User: The target is an archaeal nickel-type superoxide dismutase maturation protease.

Target sequence: MSEDSGDTCLVRINGDSMWPTLRDGDEVECDLGAYEKAPPKVGEIVLSIHPLKSSVRVVKRVTRMNEKGQAILEGDNPDPLATTDSHAFGPVSIHLILGRIVTLDEE

Starting nanobody sequence: QVQLQESGGGLVQAGGSLRLSCAASGNIFSIVIMGWYRQAPGKEREFVASINSNGYTDYADSVKGRFTISRDNAKNTVYLQMNSLKPEDTAVYYCAVIVLEDRLIPDLYEYWGQGTQVTVSS

Backbone model:
Amino acid sequence: MSEDSGDTCLVRINGDSMWPTLRDGDEVECDLGAYEKAPPKVGEIVLSIHPLKSSVRVVKRVTRMNEKGQAILEGDNPDPLATTDSHAFGPVSIHLILGRIVTLDEE
Amino acid sequence: QVQLQESGGGLVQAGGSLRLSCAASGNIFSIVIMGWYRQAPGKEREFVASINSNGYTDYADSVKGRFTISRDNAKNTVYLQMNSLKPEDTAVYYCAVIVLEDRLIPDLYEYWGQGTQVTVSS
Repeated sequence: MSEDSGDTCLVRINGDSMWPTLRDGDEVECDLGAYEKAPPKVGEIVLSIHPLKSSVRVVKRVTRMNEKGQAILEGDNPDPLATTDSHAFGPVSIHLILGRIVTLDEE
Repeated sequence: QVQLQESGGGLVQAGGSLRLSCAASGNIFSIVIMGWYRQAPGKEREFVASINSNGYTDYADSVKGRFTISRDNAKNTVYLQMNSLKPEDTAVYYCAVIVLEDRLIPDLYEYWGQGTQVTVSS
């Protein structure tokens, strides 16, 4: 194996934008190889580069794919003041989507 | 702690081709994005093309169909094949990468090359 951990990383969640699904301080796995064969699907939580700030990463849910194949990323938190997402930075090209957050979503 | 080594620039007549290369070395867990930007005199730096580690690409509208980005993950190298060059493509071309340096709680780090001149004469 070239690298045992080359396909995953650990991501610490900062802030409440994905509440209650992910909480501030949670450490979750990100599968960096999730999209090698297919693009993200609606409903998945992704690690992405912020489309307007290339050194900033975001963790959000894909809520829609538009006609250009770009992802609409939104936080799970119903409080609109708790997150900055595609309402503020627009659709995200899938080349900025780095991997899928592995979660144990509710039963 | 990442070094970028660019090559392949130069002078070419309109309609010609050039291939740019950029090799990354240093403290790298994963290079998540590799790409090219350019800056003509008196203008702002603009995006040209990028490719992520999963092979998804993006291109500026002005280069679609003429430029092709590719990467060789074994060599940590990105290429830009530039065909059907126009005088408007004259610029300094910069390689840029976004890396994860660590698998655990990784931050994104952005590194830039020093640039290579591409000049397209009529």

Expert: Every structure and binding outcome discussed here is computed, not measured.

User: Does the D58A variant of the binder bind more tightly than the starting design?

Expert: No, predicted binding is far weaker. Asp58 in CDR2 rests against target His95, and with alanine there is no reliable model of the complex. That contact alone does not explain so large a drop.

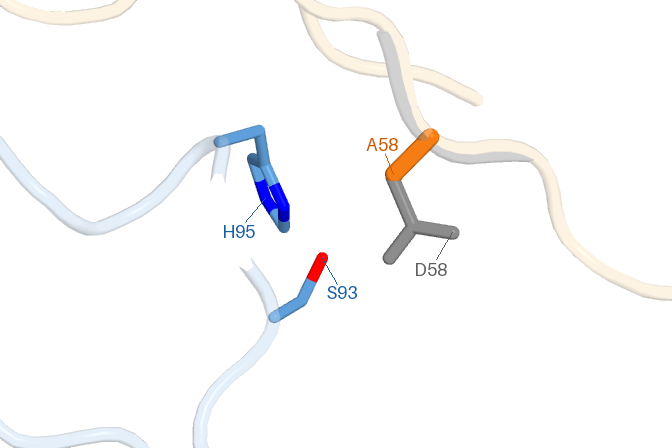
D58A overlaid on the earlier pose near target Ser93 and His95, with the old side chain gray, the new one orange and target residues blue. Throughout, dashed lines are the polar contacts of just the one model drawn; a bond that most other predictions lack is treated as absent in the text.

User: True or false: I33L would favor binding.

Expert: False; it is predicted to disfavor binding strongly. Ile33 in CDR1 nestles against target Ile49, His95 and Leu96, whereas the leucine variant cannot be placed with confidence. Both residues are hydrophobic, so shape probably matters here.

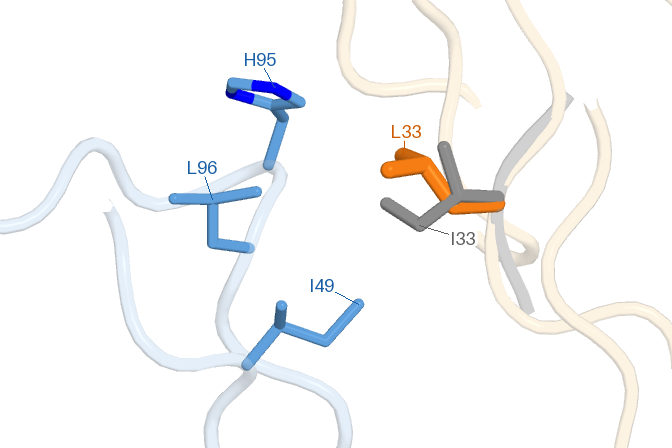
I33L overlaid on the earlier pose, with target Ile49, His95 and Leu96.

User: Does the binder bind better with Y56S?

Expert: No, far worse in the prediction. Tyr56 in CDR2 hydrogen-bonds to the backbone of target Tyr35 and Ala38 and lies against Tyr35, Pro39, Ile94 and His95. Serine, probably too short to span this patch, leaves the binding mode uncertain.

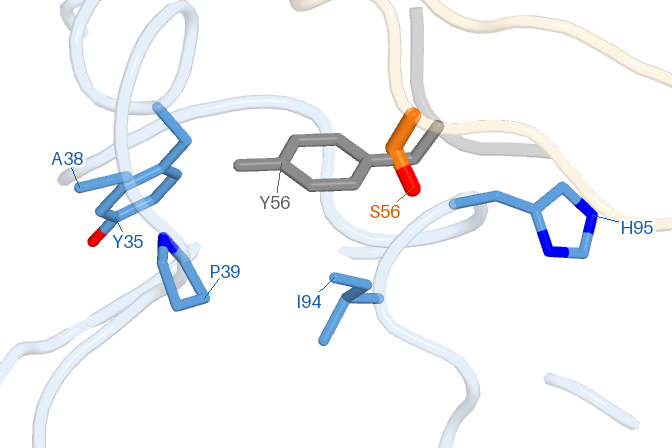
Y56S with target Tyr35, Ala38, Pro39, Ile94 and His95.

User: Does N52R strengthen binding?

Expert: No, modelled binding gets much weaker. Asn52 in CDR2 touches target His95 and hydrogen-bonds to its backbone. Arginine yields no dependable complex, perhaps because it is too large for this close approach.

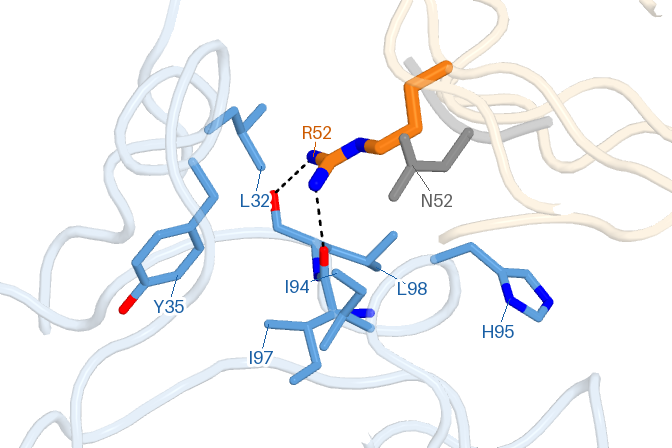
N52R near target Ile94, His95 and Ile97.

User: Has binding improved in the Y56D version?

Expert: No, predicted binding has declined sharply, with no clear docking position. Aspartate removes the binder's ring from target Tyr35, Pro39 and Ile94, and its charge probably suits that largely nonpolar patch poorly.

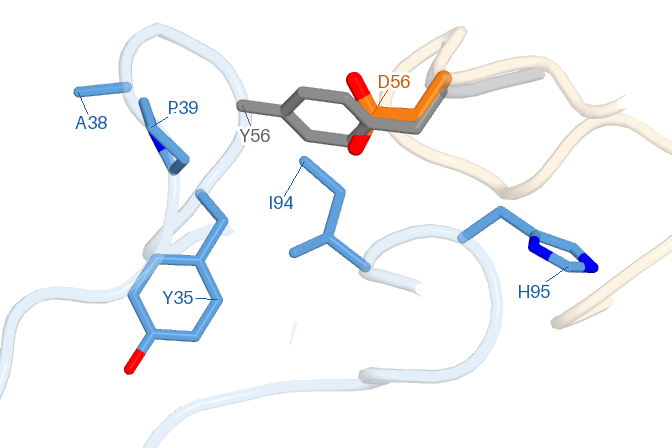
Y56D overlaid on the earlier pose near target Tyr35, Pro39 and Ile94.

User: Does the N54I variant bind more tightly?

Expert: No, computed binding is far weaker. Asn54 in CDR2 hydrogen-bonds to the backbone of target Leu32 and contacts Tyr35 and Glu36. Isoleucine's side chain cannot form that bond, which may be why no convincing complex emerges.

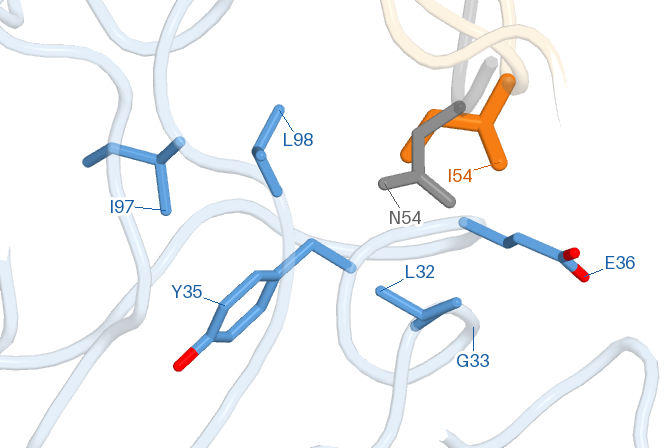
N54I overlaid on the earlier pose near target Leu32, Tyr35 and Glu36.

User: True or false: S50I would favor binding.

Expert: False; it is expected to disfavor binding greatly. Ser50 in CDR2 hydrogen-bonds to target His95. Isoleucine trades the hydroxyl for nonpolar bulk, and either change could account for the variant's uncertain placement.

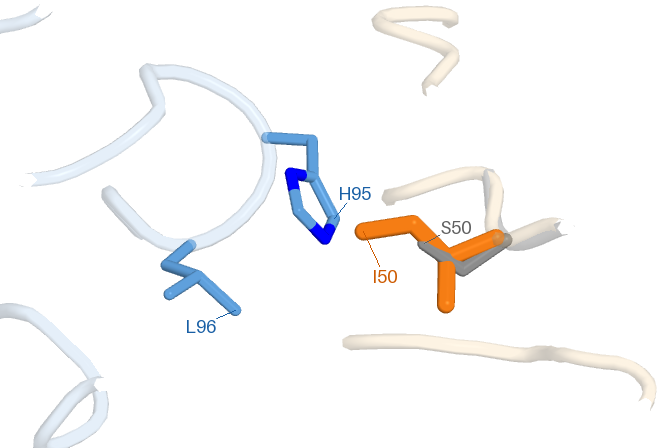
S50I overlaid on the earlier pose, with target His95 and Leu96.

User: Is binding better with Y56G?

Expert: No, it is predicted to be far worse, with no trustworthy arrangement. Glycine offers nothing to replace the binder tyrosine's contacts around target Tyr35 and Ile94, again suggesting that a large side chain is needed.

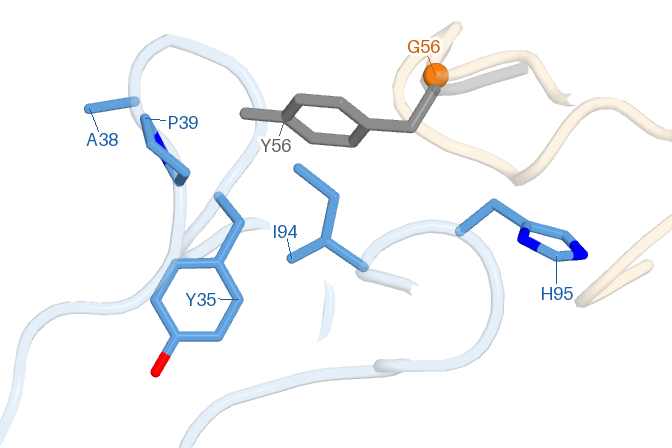
Y56G with target Tyr35, Ala38, Pro39, Ile94 and His95.

User: Does F29E strengthen binding?

Expert: No, predicted binding gets much weaker. Phe29 in CDR1 leans on target Thr8, while the glutamate variant has no well-defined position. Losing the ring, or adding negative charge near the target's acidic N-terminal stretch, may be responsible.

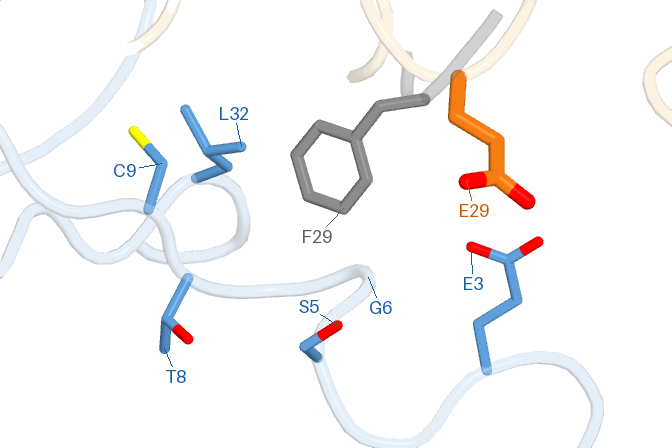
F29E overlaid on the earlier pose near target Glu3, Thr8 and Leu32.

User: Has binding improved with N52Y?

Expert: No, modelled binding has declined steeply, and the complex is unreliable. Like arginine, tyrosine is probably too bulky where binder Asn52 meets the backbone of target His95.

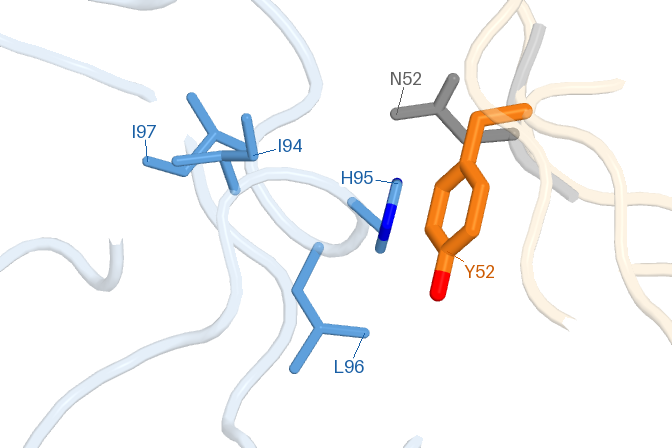
N52Y with target Ile94, His95, Leu96 and Ile97.

User: Does the N54G variant bind more tightly?

Expert: No, predicted binding is far weaker, without a credible docking position. Glycine removes the binder amide that bonds to target Leu32's backbone. Since it adds no bulk, lost contacts seem a likelier cause than crowding.

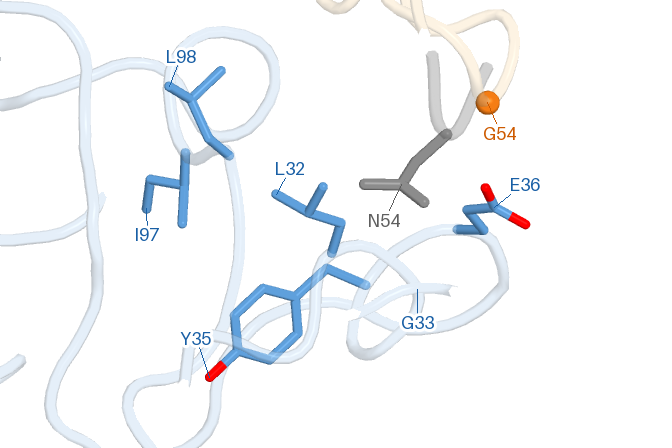
N54G near target Leu32, Tyr35 and Glu36.

User: True or false: N54P would favor binding.

Expert: False; the prediction strongly disfavors it and leaves its placement unresolved. Proline also lacks the amide that reaches target Leu32, and it may distort CDR2. The starting sequence remains the best design so far.

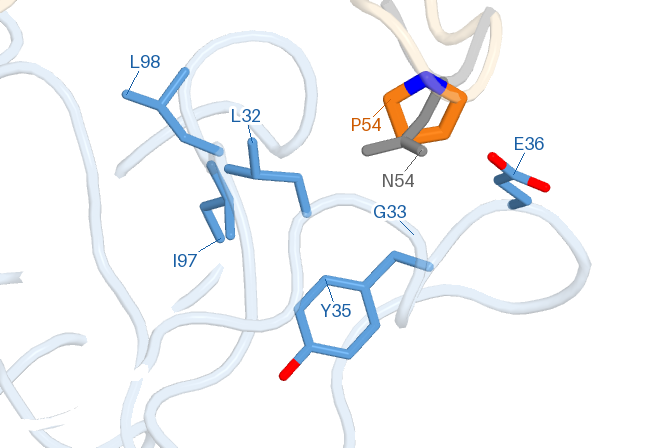
N54P near target Leu32, Tyr35 and Glu36.

User: Does the binder bind better with P106A?

Expert: Yes, far better in the prediction. Pro106 in CDR3 touches target Cys9, and its backbone hydrogen-bonds to target Arg57. Alanine keeps both interactions, adds contact with target Val11 and forms a backbone-to-backbone hydrogen bond with target Leu10. Unlike proline, alanine has a backbone NH, which probably lets the loop pair better with this strand.

Binder Arg103 also gains a hydrogen bond to target Thr8's backbone while losing contact with Cys9, and binder Glu110 gains one to target Ser55. P106A is carried forward.

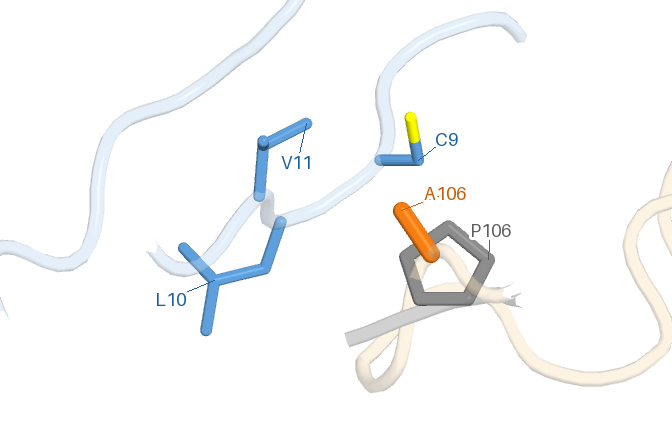
P106A with target Cys9, Leu10 and Val11.

User: Does adding S53K strengthen binding?

Expert: No, predicted binding stays about the same. Ser53 in CDR2 only grazes target Leu32, whereas lysine forms salt bridges with target Asp7 and Glu36. Binder Asn54, however, loses a hydrogen bond to target Glu36's backbone, possibly offsetting the gain. Serine stays.

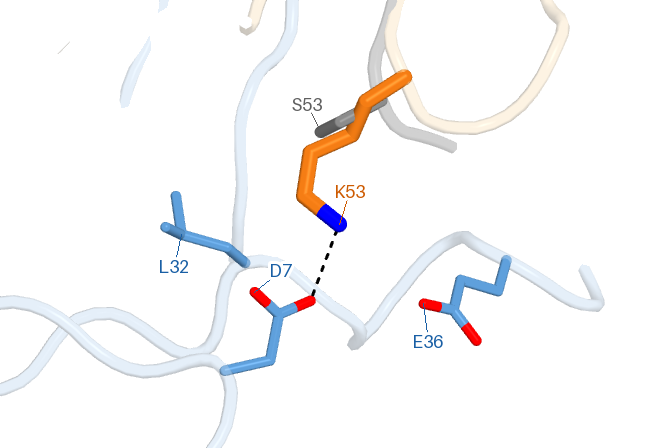
S53K with target Asp7, Leu32 and Glu36.

User: Compared with the best design so far, has binding improved with Y56F?

Expert: No, computed binding has declined. Phenylalanine keeps the ring contacts with target Tyr35, Ile94 and His95 and also touches Pro39, but loses the hydrogen bonds to the Tyr35 and Ala38 backbone. Binder Asn54 also loses its bonds to the backbone of target Leu32 and Glu36. Tyrosine's hydroxyl appears to help seat CDR2, and Tyr56 is retained.

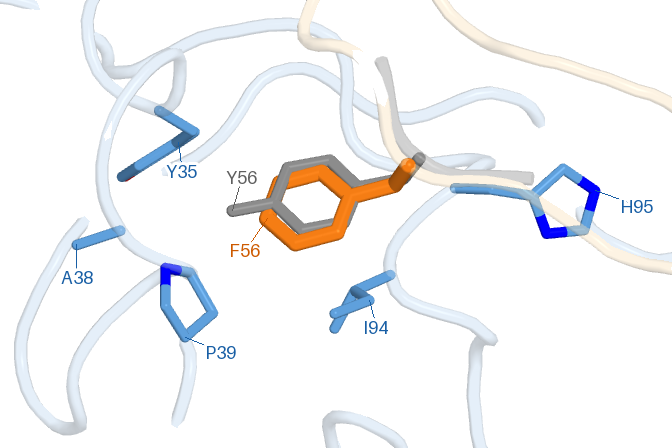
Y56F with target Tyr35, Ala38, Pro39, Ile94 and His95.

User: Does the L100I variant bind more tightly than the best design so far?

Expert: Yes, it is predicted to bind more tightly. Either side chain at this CDR3 position contacts target Leu32, so the differences lie elsewhere. Binder Asn54 gains a hydrogen bond to target Tyr35's backbone, and binder Arg103 settles against target Thr8 and Cys9 while giving up its bond to Thr8's backbone. Isoleucine's branching may subtly adjust the fit. L100I is kept alongside P106A.

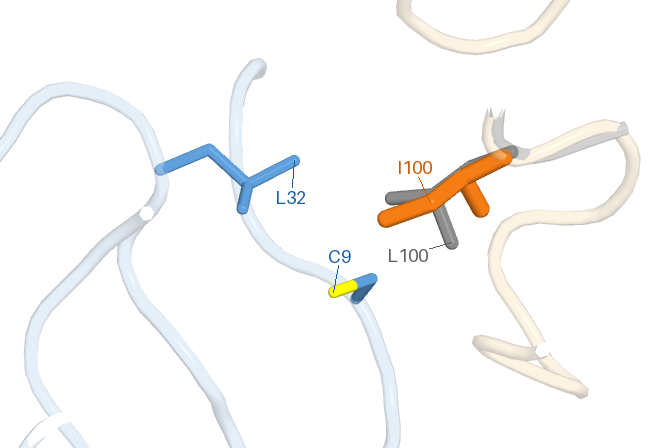
L100I with target Cys9 and Leu32.

User: True or false: on this P106A/L100I background, D58A would favor binding.

Expert: False; predicted binding is essentially unaffected. Alanine touches target His95 as aspartate does, although binder Ile33 loses its contact with that histidine. The same mutation is very damaging in the starting design, so the improved interface may tolerate it better. It is not adopted.

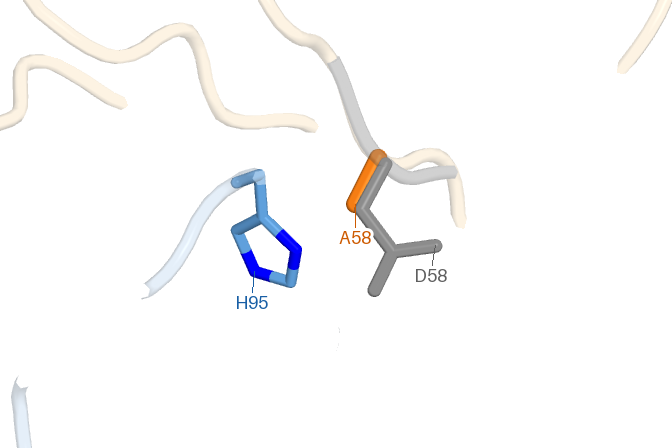
D58A with target His95.

User: Does this design bind better with S53K?

Expert: No, about the same in the prediction. Lysine replaces serine's faint contact with target Leu32 with a salt bridge to target Asp7, but binder Asn54 loses hydrogen bonds to the backbone of target Tyr35 and Leu98. Gain and loss may again cancel, and Ser53 stays.

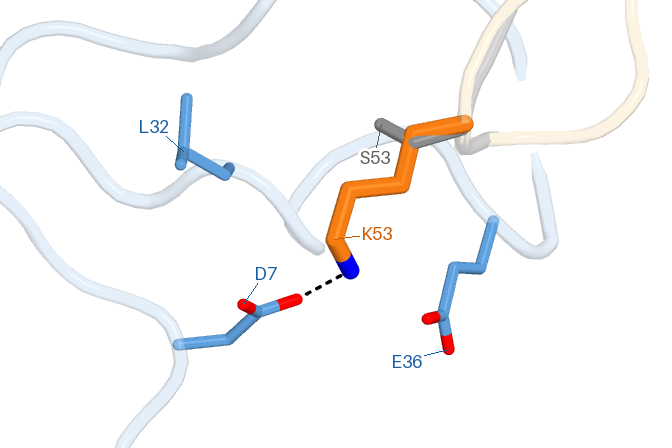
S53K with target Asp7, Leu32 and Glu36.

User: Does D107E strengthen binding?

Expert: No, modelled binding stays about the same. Both acids at this CDR3 position form a salt bridge with target Arg57, so the extra length seems to add nothing. Asp107 is retained.

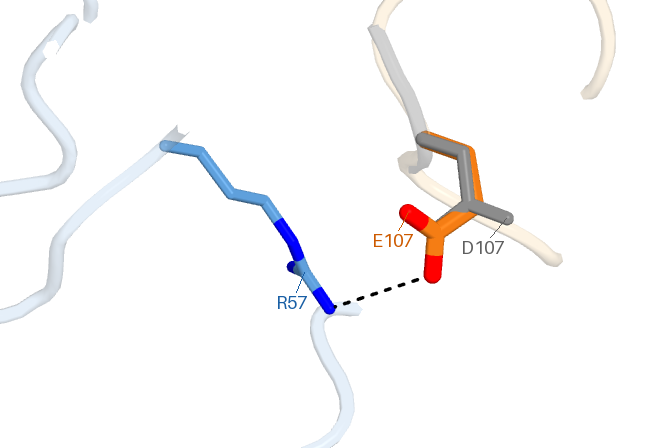
D107E with target Arg57.

User: Which design is best overall?

Expert: P106A/L100I, which has a confidently modelled interface and far better predicted binding than the start.

Its sequence is: QVQLQESGGGLVQAGGSLRLSCAASGNIFSIVIMGWYRQAPGKEREFVASINSNGYTDYADSVKGRFTISRDNAKNTVYLQMNSLKPEDTAVYYCAVIVIEDRLIADLYEYWGQGTQVTVSS

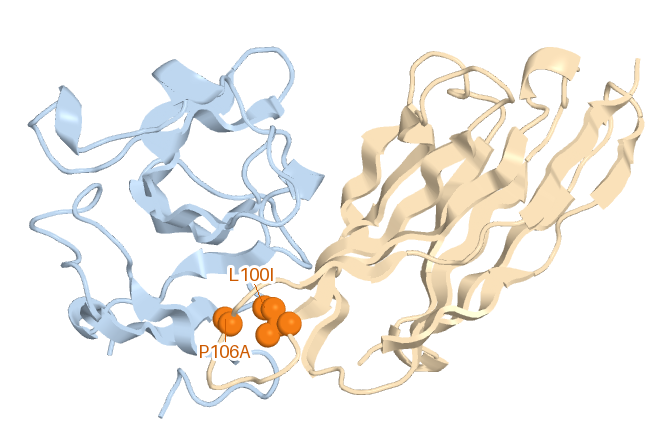
The whole final complex, with the target pale blue, the binder pale orange and the P106A/L100I side chains as orange spheres.

User: What does this target want from a binder?

Expert: The predictions favor hydrogen bonds to the target's backbone, supported by close packing. In CDR3, that means a free backbone NH at position 106 to pair with target Leu10, and isoleucine at 100 beside target Leu32. Either acid at binder position 107 suits target Arg57.

In CDR2, they favor compact polar side chains: Ser50 and Asn52 at target His95, and Asn54 along the loop from target Leu32 to Glu36. Binder Tyr56 appears to need both its ring and its hydroxyl. In CDR1, hydrophobic Phe29 and Ile33 supply packing.

On the binder, the predictions argue against proline at 106, bulk at 50 or 52, glutamate at 29, leucine at 33, and replacing Asn54 or Tyr56. Removing Asp58 is tolerated only in the improved design, and added salt bridges from position 53 bring no predicted gain.